User: How does this starting nanobody sit on its target, the transcriptional regulator ClgR?

Target: MASLVREVIGEVLRGARTSQGRTLREVSDAARVSLGYLSEVERGRKEPSSELLNAICDALRVPLSEVLLDAGERMAREERAAHTATTIDASTKIVIPPVVSLAVA

Starting design: AVQLQASGGGFVQPGGSLRLSCAASGFTSDIRAMGWFRQAPGKEREFVSAIIWSLGSTYYADSVKGRFTISRDNSKNTVYLQMNSLRAEDTATYYCAAMLRGAILLYDPNLYAYWGQGTQVTVSS

Structure prediction before any mutation:
Amino acid sequence: MASLVREVIGEVLRGARTSQGRTLREVSDAARVSLGYLSEVERGRKEPSSELLNAICDALRVPLSEVLLDAGERMAREERAAHTATTIDASTKIVIPPVVSLAVA
Amino acid sequence: AVQLQASGGGFVQPGGSLRLSCAASGFTSDIRAMGWFRQAPGKEREFVSAIIWSLGSTYYADSVKGRFTISRDNSKNTVYLQMNSLRAEDTATYYCAAMLRGAILLYDPNLYAYWGQGTQVTVSS
Repeated sequence: MASLVREVIGEVLRGARTSQGRTLREVSDAARVSLGYLSEVERGRKEPSSELLNAICDALRVPLSEVLLDAGERMAREERAAHTATTIDASTKIVIPPVVSLAVA
Repeated sequence: AVQLQASGGGFVQPGGSLRLSCAASGFTSDIRAMGWFRQAPGKEREFVSAIIWSLGSTYYADSVKGRFTISRDNSKNTVYLQMNSLRAEDTATYYCAAMLRGAILLYDPNLYAYWGQGTQVTVSS
């Protein structure tokens, strides 16, 4: 089961904030959202509107486009791992019957 | 044009450590990510690690997780690969590479626009 888009975006936003050494309070104040709301967005429990997502990215001083690209990167890795597991599972069912021709005329 | 200079390779015993550096010069404003790949003789070039320049997000191949650490120094336009607990199978030529903005799939060497010269890492007793 693939992660929800809101969960992946939340992970990217949290990673950006923590890599900057900034607290939830600092970023939520700059984005003009409550600390609790930002916490829920980072955990993937809230789906922010496009306007709120843009405000959070502005507060983090990162482009929204880079957040979306990194989210796509994470989803692509997850999808690739799922296909690999499916392919391995299927490999055990190849049966090659013996080639025997019994022509009886 | 972007030029990448990799360094820090060498000979080391199993269990040892090395630190690779990759300095970027030229017009670097379009870089999305910097990555490390490696190639052993007779094998395909494989993904090792990458870091997203603007976000600081890091990525690792499963074979190196917990042993290798990628980092960057923005003031020097340099990425580093700290390699700990080295094993014989880590022996390869290591290449740094740069991915431009708009591209993704950090594990795919075909999506990196610029490549440095390799630096040899040899792990042998």

Reply: It lies mainly along ClgR's helix from E66 to R80, which it meets with all three CDR loops. All structures and binding effects here are computed, not measured. Numbering is sequential along each chain. Mutations are always in the binder, and each design is compared with its parent, the best so far.

User: What do I104→S and L105→S do in CDR3?

Reply: I104 rests against target L69, and L105 has a backbone hydrogen bond with target E73. The pair is predicted to be harmless, and the parent stays. Both serines only graze E73. Binder R32 loses its salt bridge to E73 while binder D62 gains one to target R77, so the shifts may cancel.

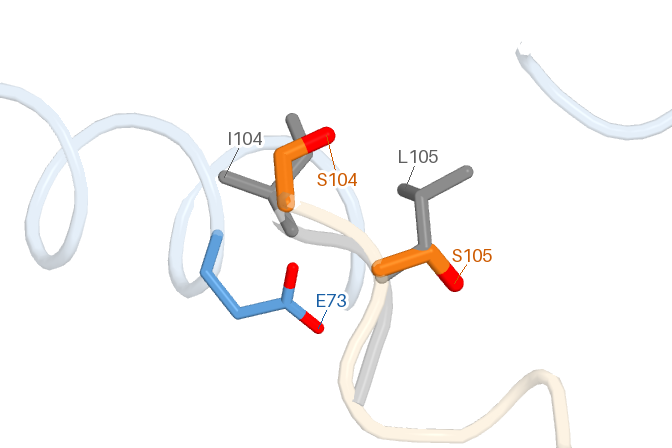
I104→S and L105→S near target E73, with old side chains gray, new ones orange and target residues blue. Only one of the repeated predictions is pictured each time, with dashes for its possible hydrogen bonds; only those that persist from model to model count as bonds in the text.

User: And L55→I, L106→Y and Y107→L?

Reply: In CDR2, L55 contacts target S19, V62, E66, V67 and D70; in CDR3, L106 meets target E73 and Y107 meets R80. This design underperforms in silico and is dropped. It has no reliable placement, so contacts cannot explain why.

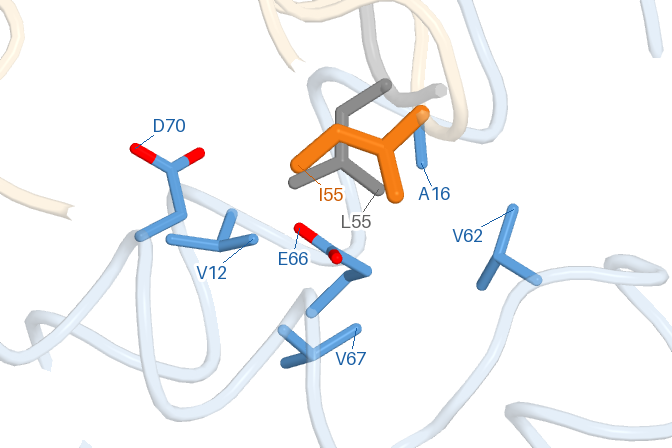
L55→I among target V12, A16, V62, E66, V67 and D70.

User: What about S54→F with L106→M?

Reply: S54 in CDR2 brushes target V62 and E66, while L106 lies against E73. Predicted affinity is about unchanged, so neither is kept. F54 leans on target P63 and E66, and M106 preserves the backbone hydrogen bond with E73. Losing binder R32's salt bridge may offset the added packing.

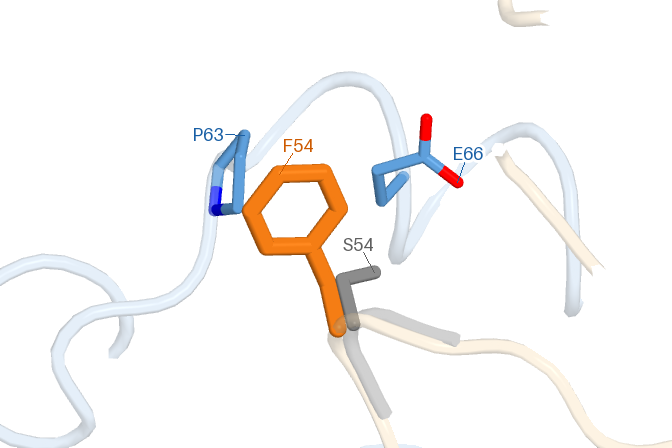
S54→F beside target P63 and E66.

User: How about S57→F, R101→G and G102→A?

Reply: S57 in CDR2 hydrogen-bonds to target D70; R101 and G102 in CDR3 skim target E66 and L69, respectively. The design comes out behind in the prediction, with an uncertain pose. Phenylalanine lacks serine's hydroxyl, one possible cause.

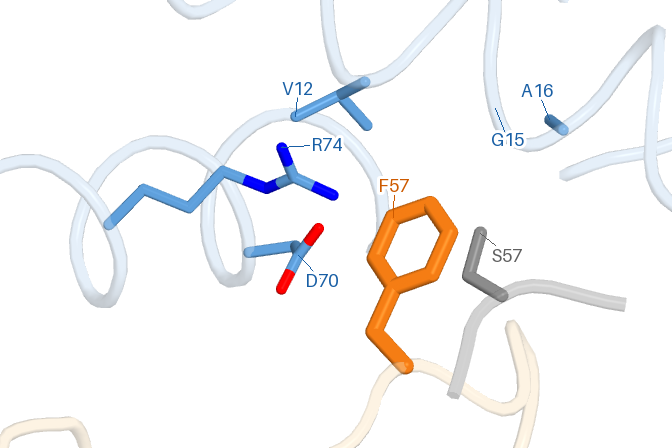
S57→F near target V12, G15, A16, D70 and R74.

User: What does R32→N do alone?

Reply: R32 in CDR1 touches target L69 and forms a salt bridge with E73. Predicted affinity increases, making this the new parent. N32 hydrogen-bonds to target S65 and contacts E66, while binder I52 settles against target E66, L69 and D70. The shorter side chain may allow closer seating, outweighing the lost salt bridge and some contacts shed by binder L55 and Y59.

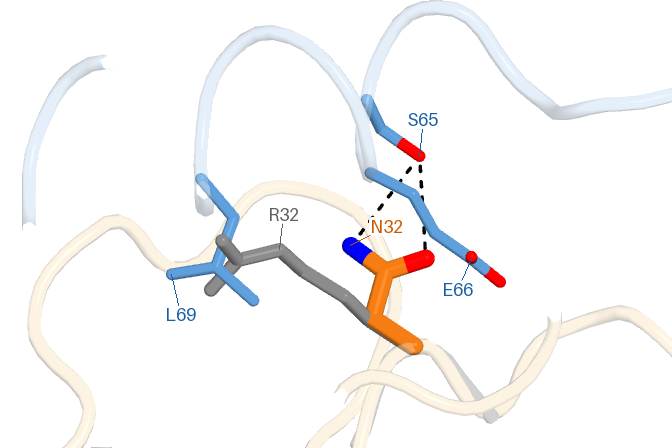
R32→N beside target S65, E66 and L69.

User: What happens with L55→Q and M99→R?

Reply: L55 now nestles among target V12, V62, E66 and D70, and M99 in CDR3 touches target L69. The pair is predicted to destabilize the complex greatly. No dependable pose emerges, but both mutations put polar groups at hydrophobic contacts, which may be costly.

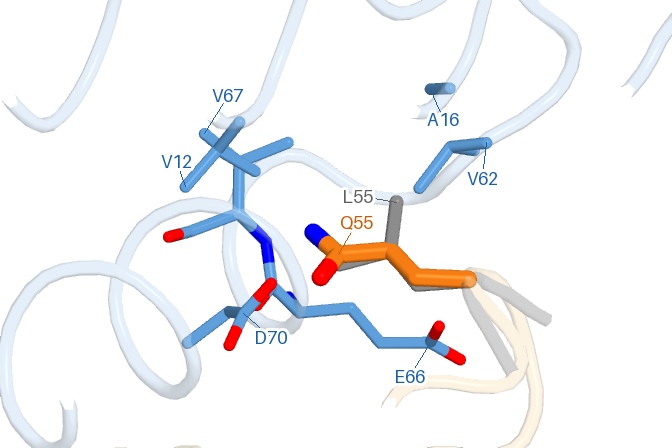
L55→Q among target V12, A16, V62, E66, V67 and D70.

User: And R101→K with L106→F?

Reply: R101 lies against target P63 and S65, and L106 against L69 and E73. Predicted affinity decreases sharply, and the new contacts are uncertain. A rigid ring may fit poorly at 106, though neither mutation is isolated.

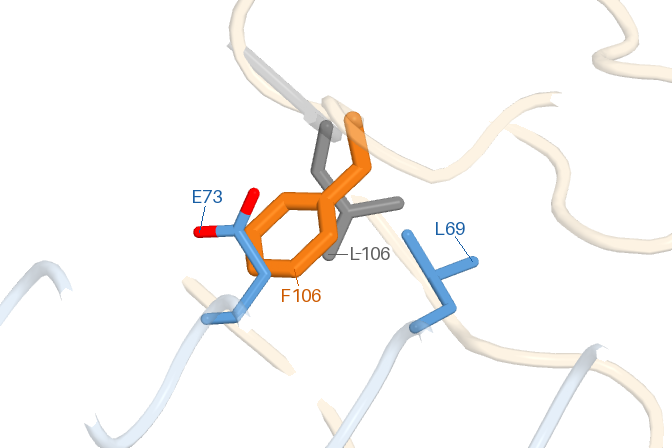
L106→F beside target L69 and E73.

User: What about N32→K?

Reply: N32 hydrogen-bonds to target S65 and touches E66. This mutation alone is predicted to be very harmful. The pose is unresolved, but lysine may be too long to reproduce asparagine's fit, despite the acidic residues nearby.

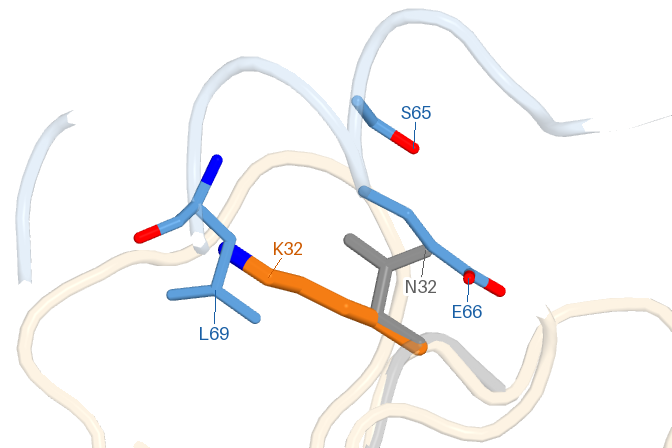
N32→K near target S65, E66 and L69.

User: And N32→K together with R101→K?

Reply: Both parent residues meet target S65, with N32 also touching E66 and R101 touching P63. The design falls far behind in the prediction, without a trustworthy pose. N32→K could account for that, and R101→K offers no rescue.

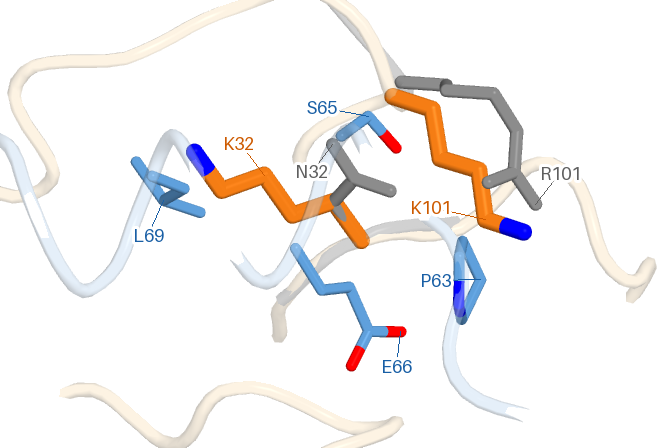
N32→K and R101→K near target P63, S65, E66 and L69.

User: How do N32→Y and S54→W fare?

Reply: N32 hydrogen-bonds to target S65, and S54 now does so to E66. The pair underperforms badly in silico. Its placement is unclear; large rings plausibly crowd a spot where small polar groups fit.

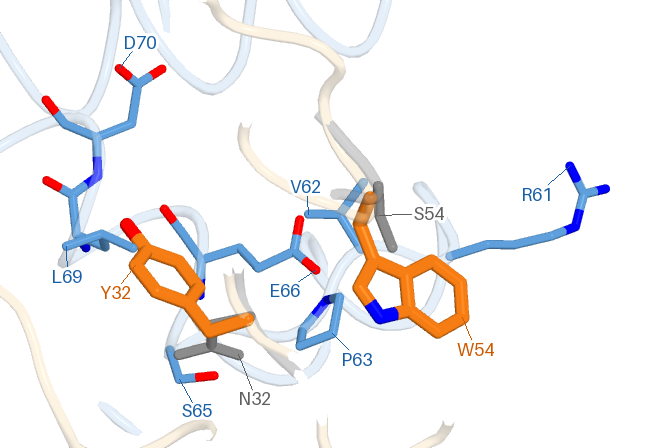
N32→Y and S54→W near target R61, V62, P63, S65, E66, L69 and D70.

User: What about S54→V, Y59→W and L106→Y?

Reply: S54 hydrogen-bonds to target E66, Y59 in CDR2 does so to D70, and L106 rests on target L69 and E73. Predicted affinity decreases steeply, leaving no credible pose. Losing the hydroxyls at 54 and 59 may contribute, as may bulk at 106.

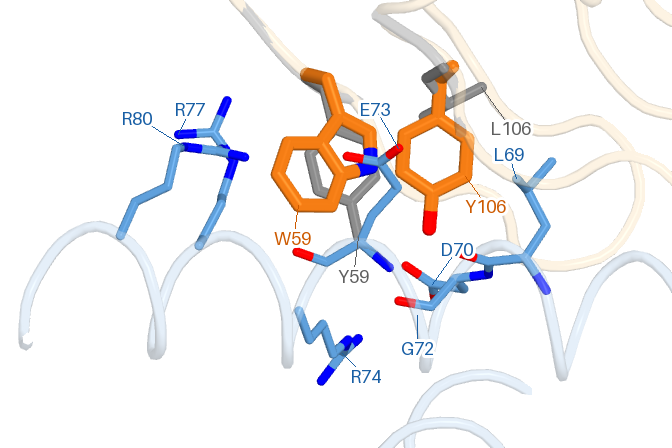
Y59→W and L106→Y along target L69, D70, G72, E73, R74, R77 and R80.

User: And A103→R with Y107→S?

Reply: In CDR3, A103 grazes target L69, while Y107 hydrogen-bonds to target R77 and leans on R80. Together the mutations are predicted to be very harmful. The geometry is uncertain, but serine may fall short of those arginines, and R103 may suit the leucine poorly.

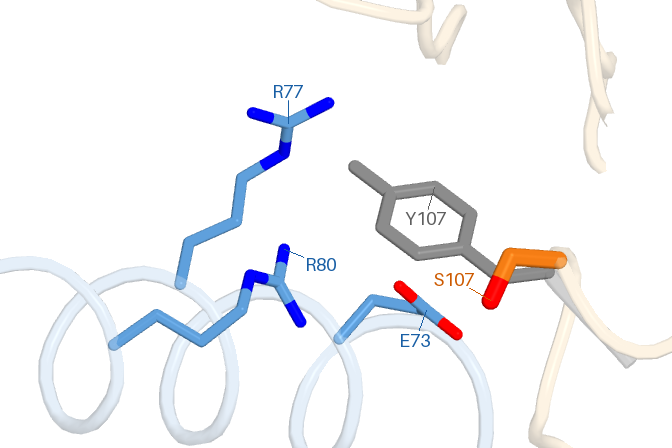
Y107→S near target E73, R77 and R80.

User: What do M34→F, R101→K and L105→S do?

Reply: M34 in CDR1 has no lasting target contact, R101 touches target P63 and S65, and L105 skims L69 and E73. This design outperforms the parent in silico, and all three mutations carry forward. F34 still lacks steady contact, K101 retains only S65, and S105 remains peripheral, while binder S54 gains contact with target V62. These changes don't clearly explain the gain, but K101 is evidently tolerable here.

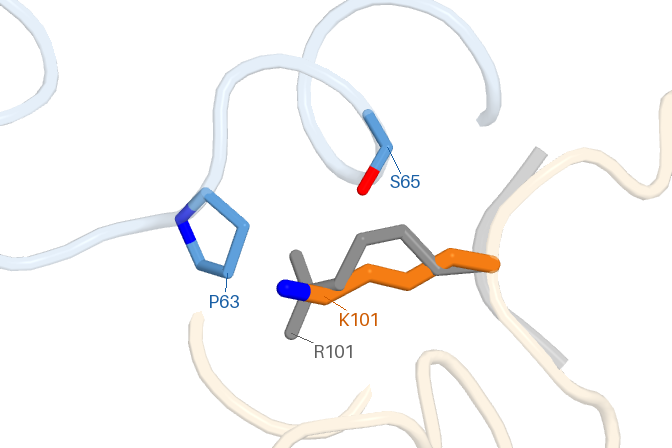
R101→K beside target P63 and S65.

User: What does N32→R do in this parent?

Reply: N32 still meets target S65 and E66. Restoring arginine is predicted to destabilize the complex severely, with no well-defined pose. Although the starting design accommodates arginine, both comparisons favor asparagine, probably for its short polar reach.

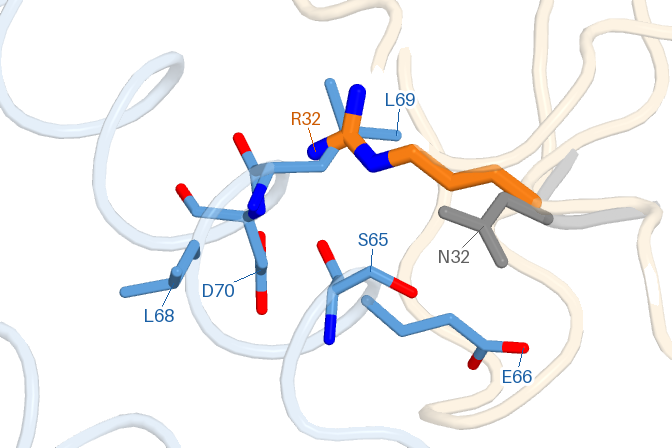
N32→R near target S65, E66, L68, L69 and D70.

User: How about Y59→F, M99→F and Y107→F?

Reply: Y59 hydrogen-bonds to target D70's side chain and backbone, M99 brushes target L69, and Y107 contacts target E73 and V100. The design comes out behind in the prediction. F59 rests against target D70, E73 and R77, F99 against L69, and F107 against R80. However, position 59 loses its hydrogen bonds, and binder N32 loses its bond to target S65, suggesting that packing doesn't make up for them.

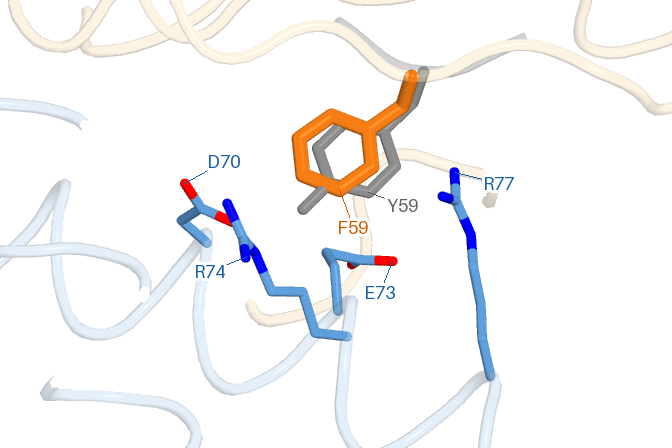
Y59→F beside target D70, E73, R74 and R77.

User: And S54→T with Y107→E?

Reply: S54 touches target V62 and hydrogen-bonds to E66; Y107 lies against target E73 and V100. The pair is predicted to be helpful and is kept. T54 preserves serine's contacts and adds target P63, perhaps through its extra methyl group. E107 forms salt bridges with target R77 and R80, which may outweigh repulsion from nearby E73. Either mutation could drive the gain.

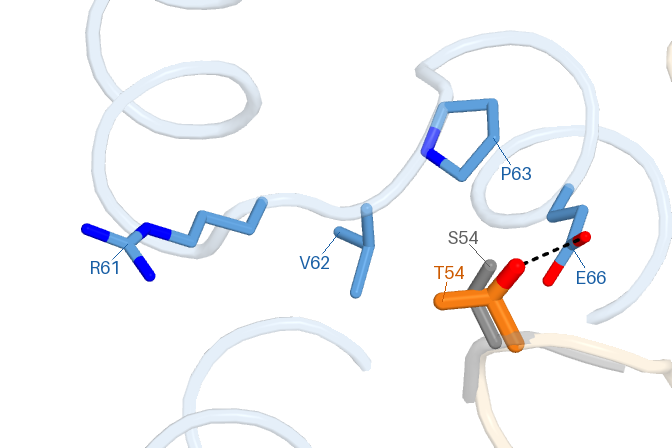
S54→T beside target R61, V62, P63 and E66.

User: Which design is best overall?

Reply: The last one, carrying R32→N, M34→F, S54→T, R101→K, L105→S and Y107→E. It comes out far ahead of the start in the prediction, with moderate confidence in its modelled interface.

Final design: AVQLQASGGGFVQPGGSLRLSCAASGFTSDINAFGWFRQAPGKEREFVSAIIWTLGSTYYADSVKGRFTISRDNSKNTVYLQMNSLRAEDTATYYCAAMLKGAISLEDPNLYAYWGQGTQVTVSS

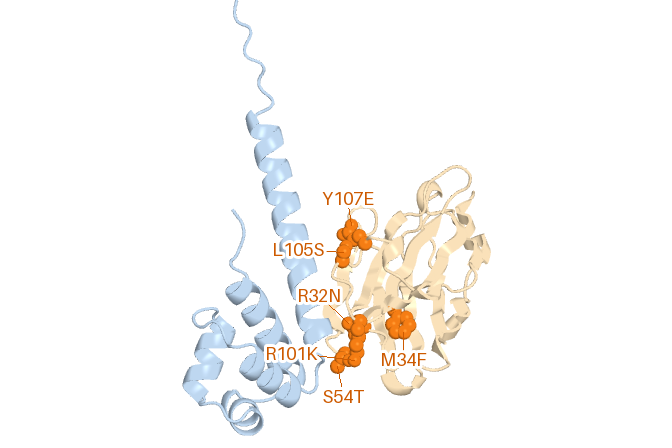
The final complex, with the target pale blue, the binder pale orange and side chains that differ from the start as orange spheres.

User: What does ClgR want from a binder?

Reply: The predictions favor neutral hydrogen-bonding groups along its helix: binder N32 for target S65, T54 for E66, and S57 and Y59 for D70. Asparagine at 32 has the firmest support, because single mutations isolate it; the rest is inferred from contacts and combined changes.

They also favor hydrophobic side chains between those bonds, with binder L55 against target V12, V62 and V67, and binder I52, M99 and L106 around target L69. Farther along, an acidic residue at 107 appears to suit target R77 and R80.

The clearest thing to avoid is a long, positive side chain at 32, even though the nearby surface is acidic. More tentatively, the predictions disfavor removing the hydroxyls at 57 and 59, making 55 and 99 polar, placing aromatic rings at 106, or crowding 32 and 54 with large rings together.